Antibody variants against a bacterial glyoxalase/bleomycin resistance protein/dioxygenase

The antibody Fv covers a patch of this bacterial glyoxalase/bleomycin resistance protein/dioxygenase made up of a helix, neighboring strands and a loop. All structures and outcomes here come from computed predictions, not measurements.

Target sequence: MKIEHFACQVADADAVASWYSQHLGFTVKRSGEAGYPMHFLLDQSGEVMIEFYTNPSIETPVYSAMNPLVFHIAFVCDDPETTTTRLCAAGAALVSGPDETAAGDKLAMLRDPWGLAIQLCQRATPML

Starting antibody: VH: QVQLQESGPGLVKPSETLSLTCTVSGFSVKSYALHWVRQAPGKGLEWLGVIFTGGSADYNTPFTSRLTISVDTSKNQFSLKLSSVTAADTAVYYCARLDLDYFDHWGQGTLVTVSS VL: EIVLTQSPDFQSVTPKEKVTITCRASQSVFSQLHWYQQKPDQSPKLLIKHATTLESGIPSRFSGSGSGTDFTLTINSLEAEDAATYYCQQALELPYTFGQGTKLEIK

Predicted starting complex, target first:
């Protein structure tokens, strides 16, 4: 088994897709039909997608109320300090870091503009 | 200094395989999605495909049966192979680097002519 | 796929004039639209990213506007060196597509 995607209900799938494409380099692989805001976003590896959709029949979670340790999406990052600065200028909010752990990993926790927790990871030894 | 350079034969016979290499410097082929774009003489730009950092590729619909994009990380190069070529494949071929969602650096292009 | 239609296809222009080039997308691309300049016998060069953001090193006489389906590239006070073909490109979804190009010539 390999992960094909995870899915998130969001209030504005079009705006979310635009933000991740512009600032994290995601590519829309497929979108929903007219009147159904849904986007499959490929990451830069081309192997994993995030699906964002605005389904009117489903309540959108208050992501900012969820502790980041309950749920977050983590990205491989070559320069957490520069990337944190750039994403915050683009409307993200810093939660913690960038900090170095005892293992030598550099980690930063942010929230995207909709409150979804995202983590930047520069590992001392790459895990992938 | 970021640079991309196309290389390969300028003349290819019909029905044969067009093979090009892009040699890059100033960055690693592992770190960016890398693309091929072509331009027939006097025509516009046509996107051919991409190789993602994980090694998977995606191709423009007309080329899915004929096009292969691959990477050689030891040489810091990526390549294009287009099989069963015709005169319609005569074009300048560009390699390009995608930063986030835009092409920030392009090779200088190489003309490939398909002719008997 | 997303079709981009530029207007005009060709324009003969006088130096110092204001030039406007349009790009219309067949469906919304939000702000994922970029503009490239291609001078004769050269590779394309990025001018404007995300509809409105000027690329570093590009002269301030170039500007971009629009979102959704309708986009504009403007050259204020045209210079002779701006004689080139201009392409819009959508980067919302694969396959990436380009407009057919707008060629500017100096009178």

Antibody residues are marked HC (heavy chain) or LC (light chain), and unmarked residues belong to the target. Numbering is sequential along each chain. Each candidate is built on and compared with the baseline, the best design so far.

1. The first candidate is HC L98R + LC F30L. HC L98 in CDR-H3 has no steady target contact, while LC F30 in CDR-L1 lies against D14, S18 and H39. The pair ranks better and becomes the baseline. The arginine hydrogen-bonds to T27 and the G25 backbone, and the new leucine keeps D14 and S18. The arginine's long polar reach may explain the gain, though neither mutation is tested alone.

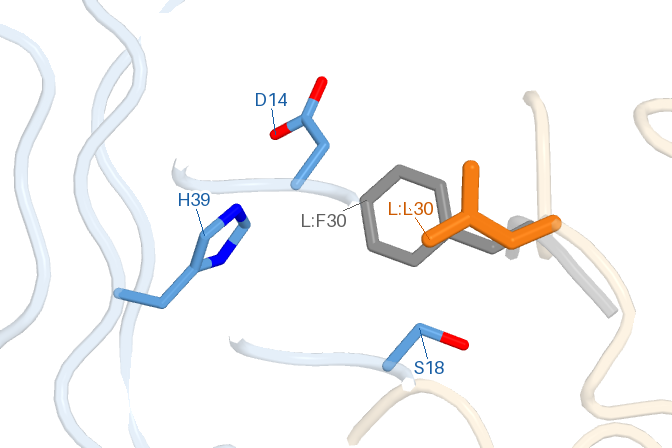
LC F30L beside D14, S18 and H39, with the old side chain gray, the new one orange and target residues blue. In every panel, a dashed line is a polar contact in that particular model; a bond that most other predictions lack is treated as absent in the text.

2. LC L30H + LC Q32R changes that leucine and a CDR-L1 glutamine that hydrogen-bonds to S18 and touches Q22. This candidate ranks worse. Histidine keeps the leucine's partners, but arginine bonds to S21 and leaves Q22, as does HC L100. Poorer coverage of Q22 may be the cost.

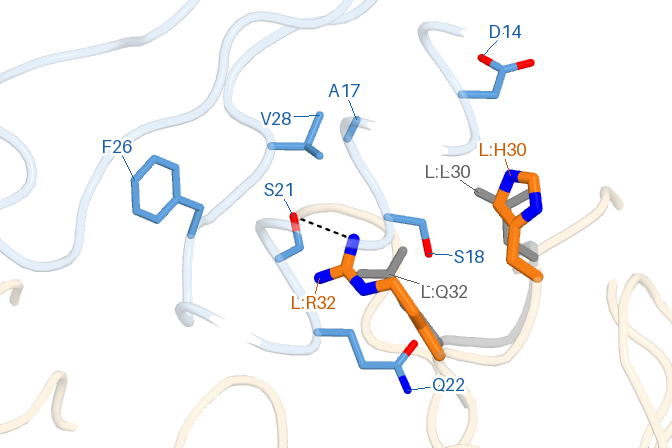
LC L30H + LC Q32R with D14, S18, S21 and Q22.

3. HC T53Y + LC E93F replaces a CDR-H2 threonine bonded to the Q44 and S45 backbone and a CDR-L3 glutamate resting on V28. The result ranks worse. Both rings reach the same partners, but the hydrogen bonds of HC positions 53 and 98 disappear, suggesting that packing is a poor substitute for them.

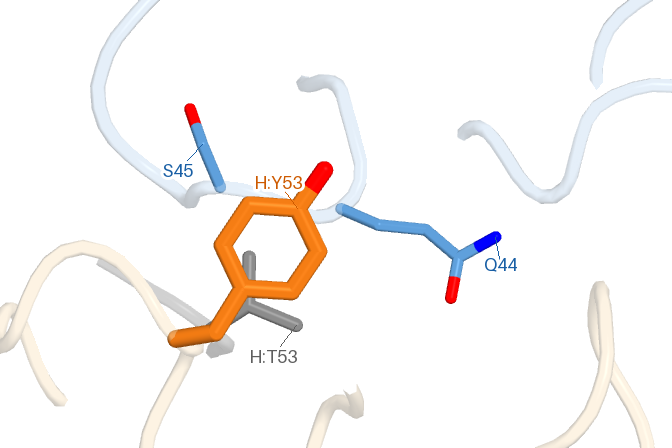
HC T53Y beside Q44 and S45.

4. HC A57T alters a CDR-H2 residue with no steady target contact. The ranking is essentially unchanged, so the baseline stays. Threonine finds no partner either.

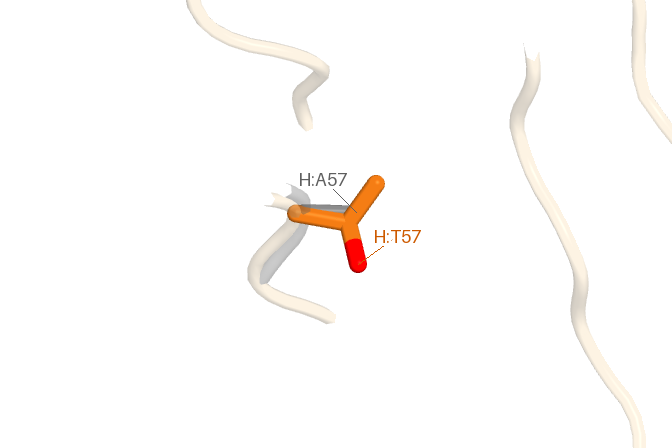
HC A57T, with no target residue near enough to draw.

5. HC A57T + LC L92F repeats that mutation and replaces a CDR-L3 leucine that only grazes V28. The combination ranks better, and both mutations carry forward. Phenylalanine settles against H39, while threonine still makes no steady contact. Since HC A57T alone is neutral, the aromatic ring probably supplies the gain.

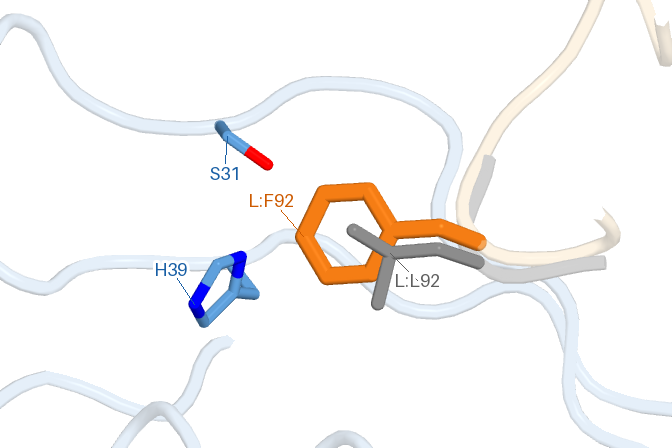
LC L92F near the target's S31 and H39.

6. HC T53S + LC E93M revisits the threonine bonded to Q44 and the glutamate on V28. It ranks about level with the baseline and is not kept. Serine preserves the hydrogen bonds and methionine still meets V28, so neither the threonine's methyl group nor the glutamate's charge seems essential.

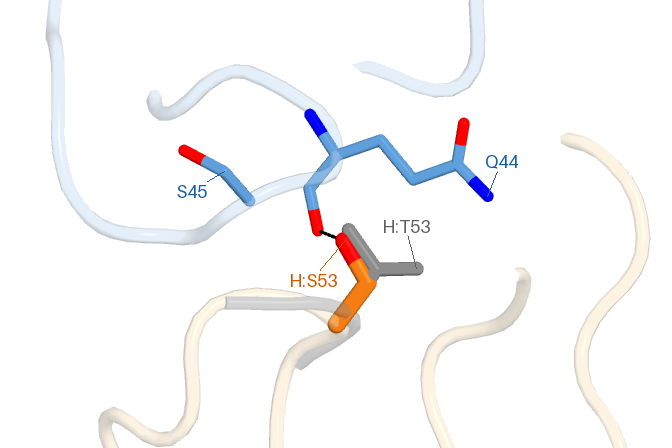
HC T53S beside Q44 and S45.

7. LC Q32F + LC E93D changes the glutamine, now only brushing S18, S21 and Q22, and the glutamate on V28. This pair ranks far worse. Phenylalanine presses against those helix residues and V28, while aspartate scarcely reaches V28 and K29. The ring may crowd a polar surface, or the acid may be too short.

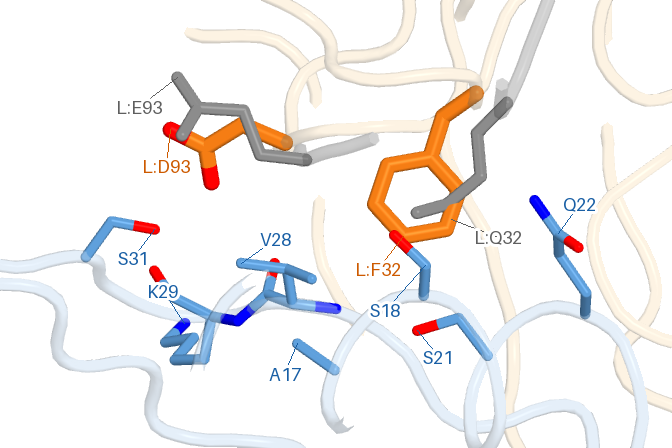
LC Q32F + LC E93D with S18, S21, Q22, V28 and K29.

8. HC F52L + LC Q32M replaces the same glutamine and a CDR-H2 ring spanning T27, L42, Q44, S45 and G46. The candidate ranks worse. Leucine retains only S45 and G46, methionine touches S21, and HC S56 and HC R98 lose bonds to the target backbone. The ring may help seat other parts of the interface.

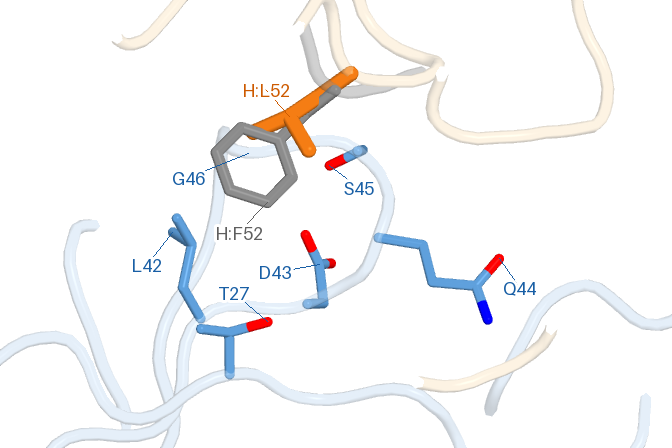
HC F52L among T27, L42, Q44, S45 and G46.

9. HC F52Y + HC D101G alters that ring and a CDR-H3 aspartate lying against S21. It ranks far worse. Tyrosine keeps the ring's partners except T27, glycine has no steady contact, and HC R98 loses its bond to G25. Glycine may loosen CDR-H3, although the added hydroxyl could also be responsible.

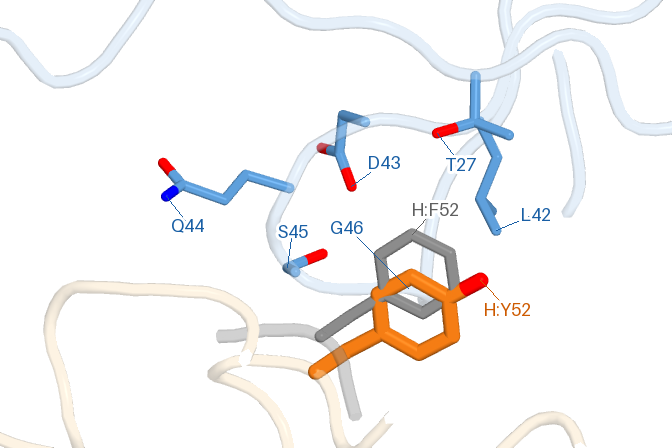
HC F52Y among T27, L42, Q44, S45 and G46.

10. In HC L100E + LC H50N, the outgoing CDR-H3 leucine covers Q22, H23, L24 and G25, and the CDR-L2 histidine touches Q22. The result ranks far worse. Both new residues contact Q22, and glutamate forms a salt bridge with R86 but gives up H23 through G25. The charge pair apparently cannot make up for lost packing at the helix end.

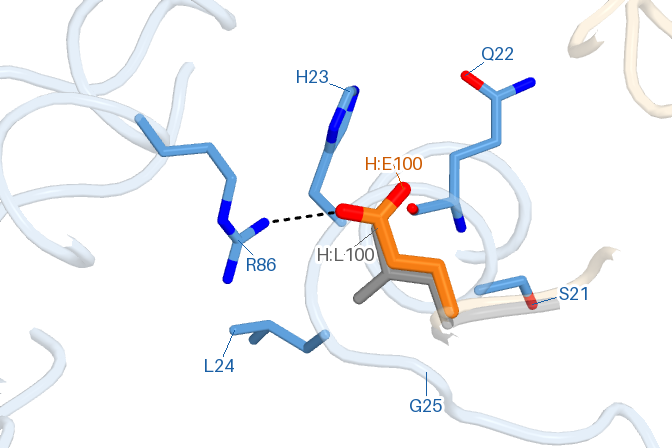
HC L100E with Q22, H23, L24, G25 and R86.

11. HC F52M changes only the ring that spans T27, L42 and Q44 through G46. Methionine ranks worse. Like leucine, it holds just S45 and G46, and the hydrogen bonds of HC S56 and HC R98 are lost. This isolated mutation suggests that a broad, rigid face suits the site better than a flexible hydrophobic chain.

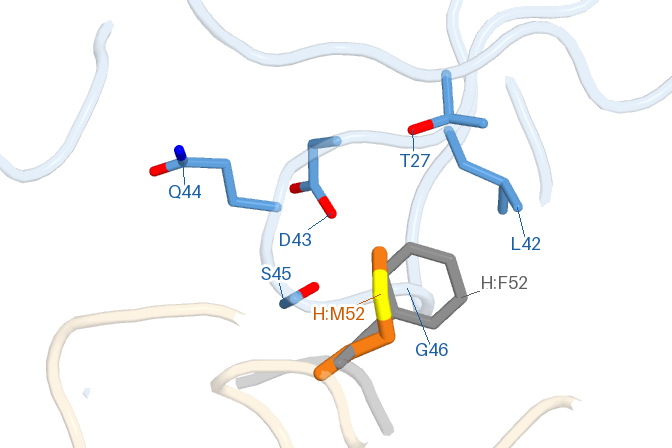
HC F52M among T27, L42, Q44, S45 and G46.

12. HC D101Y + LC F92I replaces the aspartate on S21 and the phenylalanine on H39. The pair ranks far worse. The complex cannot be modelled reliably, so contacts offer no explanation.

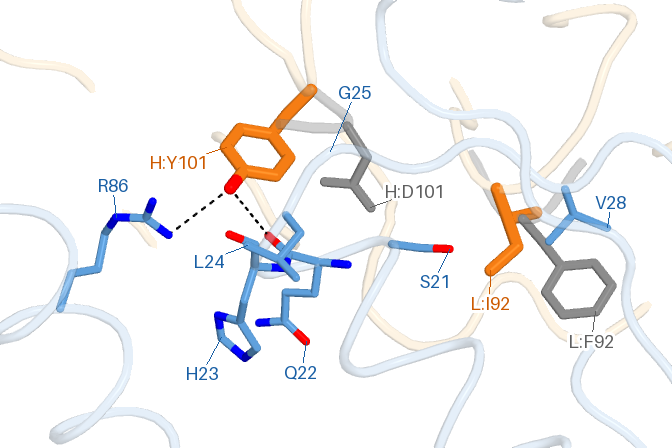
HC D101Y + LC F92I with S21, Q22, G25 and V28.

13. HC G54S + HC L100G changes a CDR-H2 glycine, bonded backbone to backbone with S45, and the leucine covering Q22 through G25. This candidate ranks far worse. Serine hydrogen-bonds to S45 and E47, but the new glycine only skims the target. Losing the leucine's packing is a likely cause, as in candidate 10.

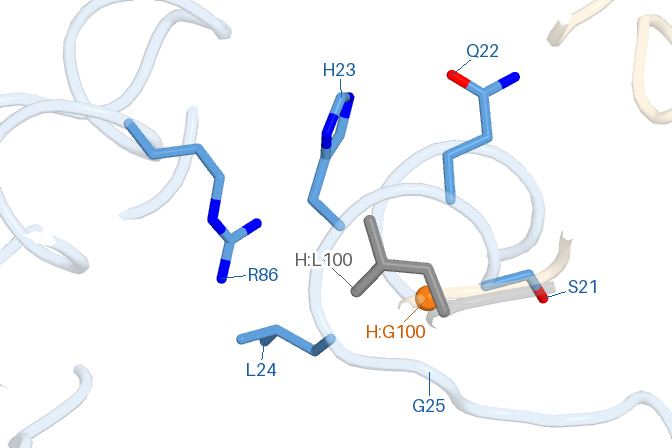
HC L100G with S21, Q22, H23, L24 and G25.

14. HC G54L + LC Y96D replaces the glycine bonded to S45 and a CDR-L3 tyrosine in faint contact with T27. It ranks worse. Leucine meets S45 and E47 without the backbone bond, aspartate has no steady partner, and HC R98 loses its hydrogen bonds. Either mutation could disturb the fit.

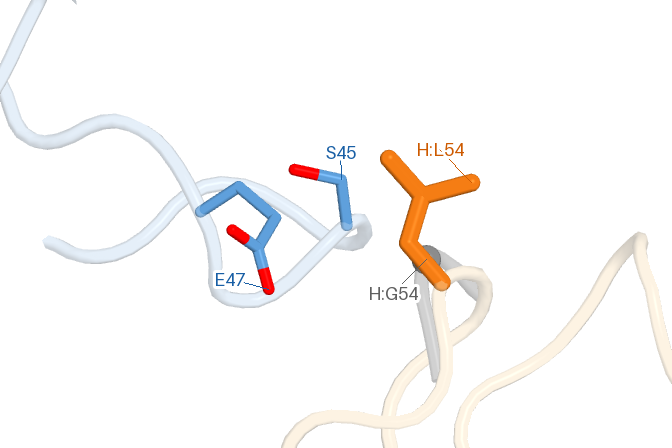
HC G54L beside S45 and E47.

15. HC D101L + LC Y96L substitutes for the aspartate on S21 and the tyrosine near T27. The two leucines rank far worse. HC L101 spreads over S21, G25, F26 and T27, while LC L96 makes no steady contact. HC R98 loses its G25 bond and HC L100 leaves Q22, so the added packing may displace more useful interactions.

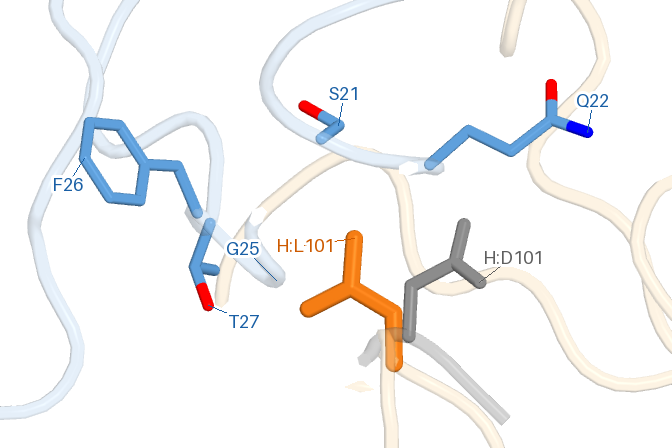
HC D101L with S21, G25, F26 and T27.

16. HC F52P + HC R98N removes the CDR-H2 ring, with its contacts on T27, L42 and the adjoining loop, and the arginine bonded to G25 and T27. The result ranks far worse. No dependable arrangement of the complex emerges, so the loss of both anchors is only a plausible explanation.

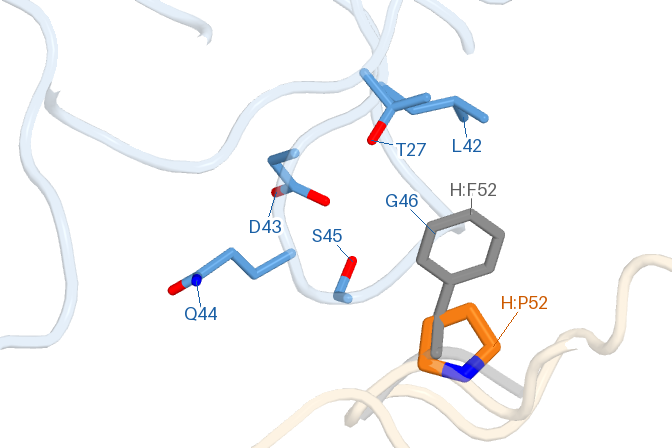
HC F52P with T27, L42, Q44, S45 and G46.

17. LC Q32N shortens the glutamine that brushes S18, S21 and Q22. It ranks better and becomes the baseline. Asparagine sits against S18 and Q22 and hydrogen-bonds to both. With one less methylene, it probably presents the same amide at a more suitable distance from the helix.

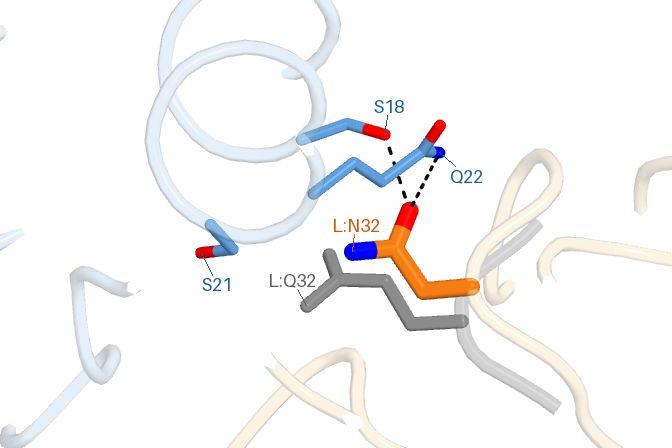
LC Q32N beside S18, S21 and Q22.

The best design is candidate 17, which carries HC A57T + HC L98R + LC F30L + LC Q32N + LC L92F. It ranks far better than the start, and its interface is predicted with confidence.

Final antibody: VH: QVQLQESGPGLVKPSETLSLTCTVSGFSVKSYALHWVRQAPGKGLEWLGVIFTGGSTDYNTPFTSRLTISVDTSKNQFSLKLSSVTAADTAVYYCARRDLDYFDHWGQGTLVTVSS VL: EIVLTQSPDFQSVTPKEKVTITCRASQSVLSNLHWYQQKPDQSPKLLIKHATTLESGIPSRFSGSGSGTDFTLTINSLEAEDAATYYCQQAFELPYTFGQGTKLEIK

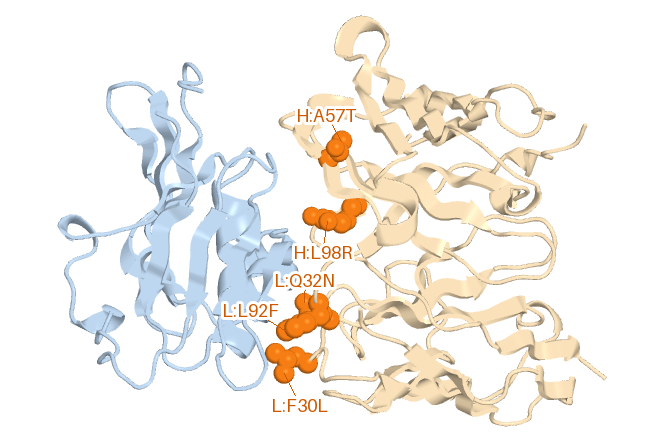
The final complex, with the target pale blue, the antibody pale orange and side chains that differ from the start as orange spheres.

Along the target's helix, the predictions favor a short amide at LC 32 for S18 and Q22, and leucine at HC 100 over the helix end. Beside these, they favor arginine at HC 98, bonding to G25 and T27, and aspartate at HC 101, although the CDR-H3 evidence comes entirely from paired mutations.

On the strands and loop, they favor phenylalanine at HC 52 and LC 92, a small hydroxyl side chain at HC 53 and glycine at HC 54, with the last two bonding to the target backbone. The HC D58 salt bridge to K29 and the LC L94 backbone bond to V28 appear in both the starting and final designs but are untested. HC 57 and LC 93 tolerate some change.

The predictions argue against long or bulky side chains at LC 32, losing the ring at HC 52, and charge or glycine at HC 100. Extra contacts are a poor guide on this surface when they come at the expense of existing backbone hydrogen bonds or hydrophobic packing.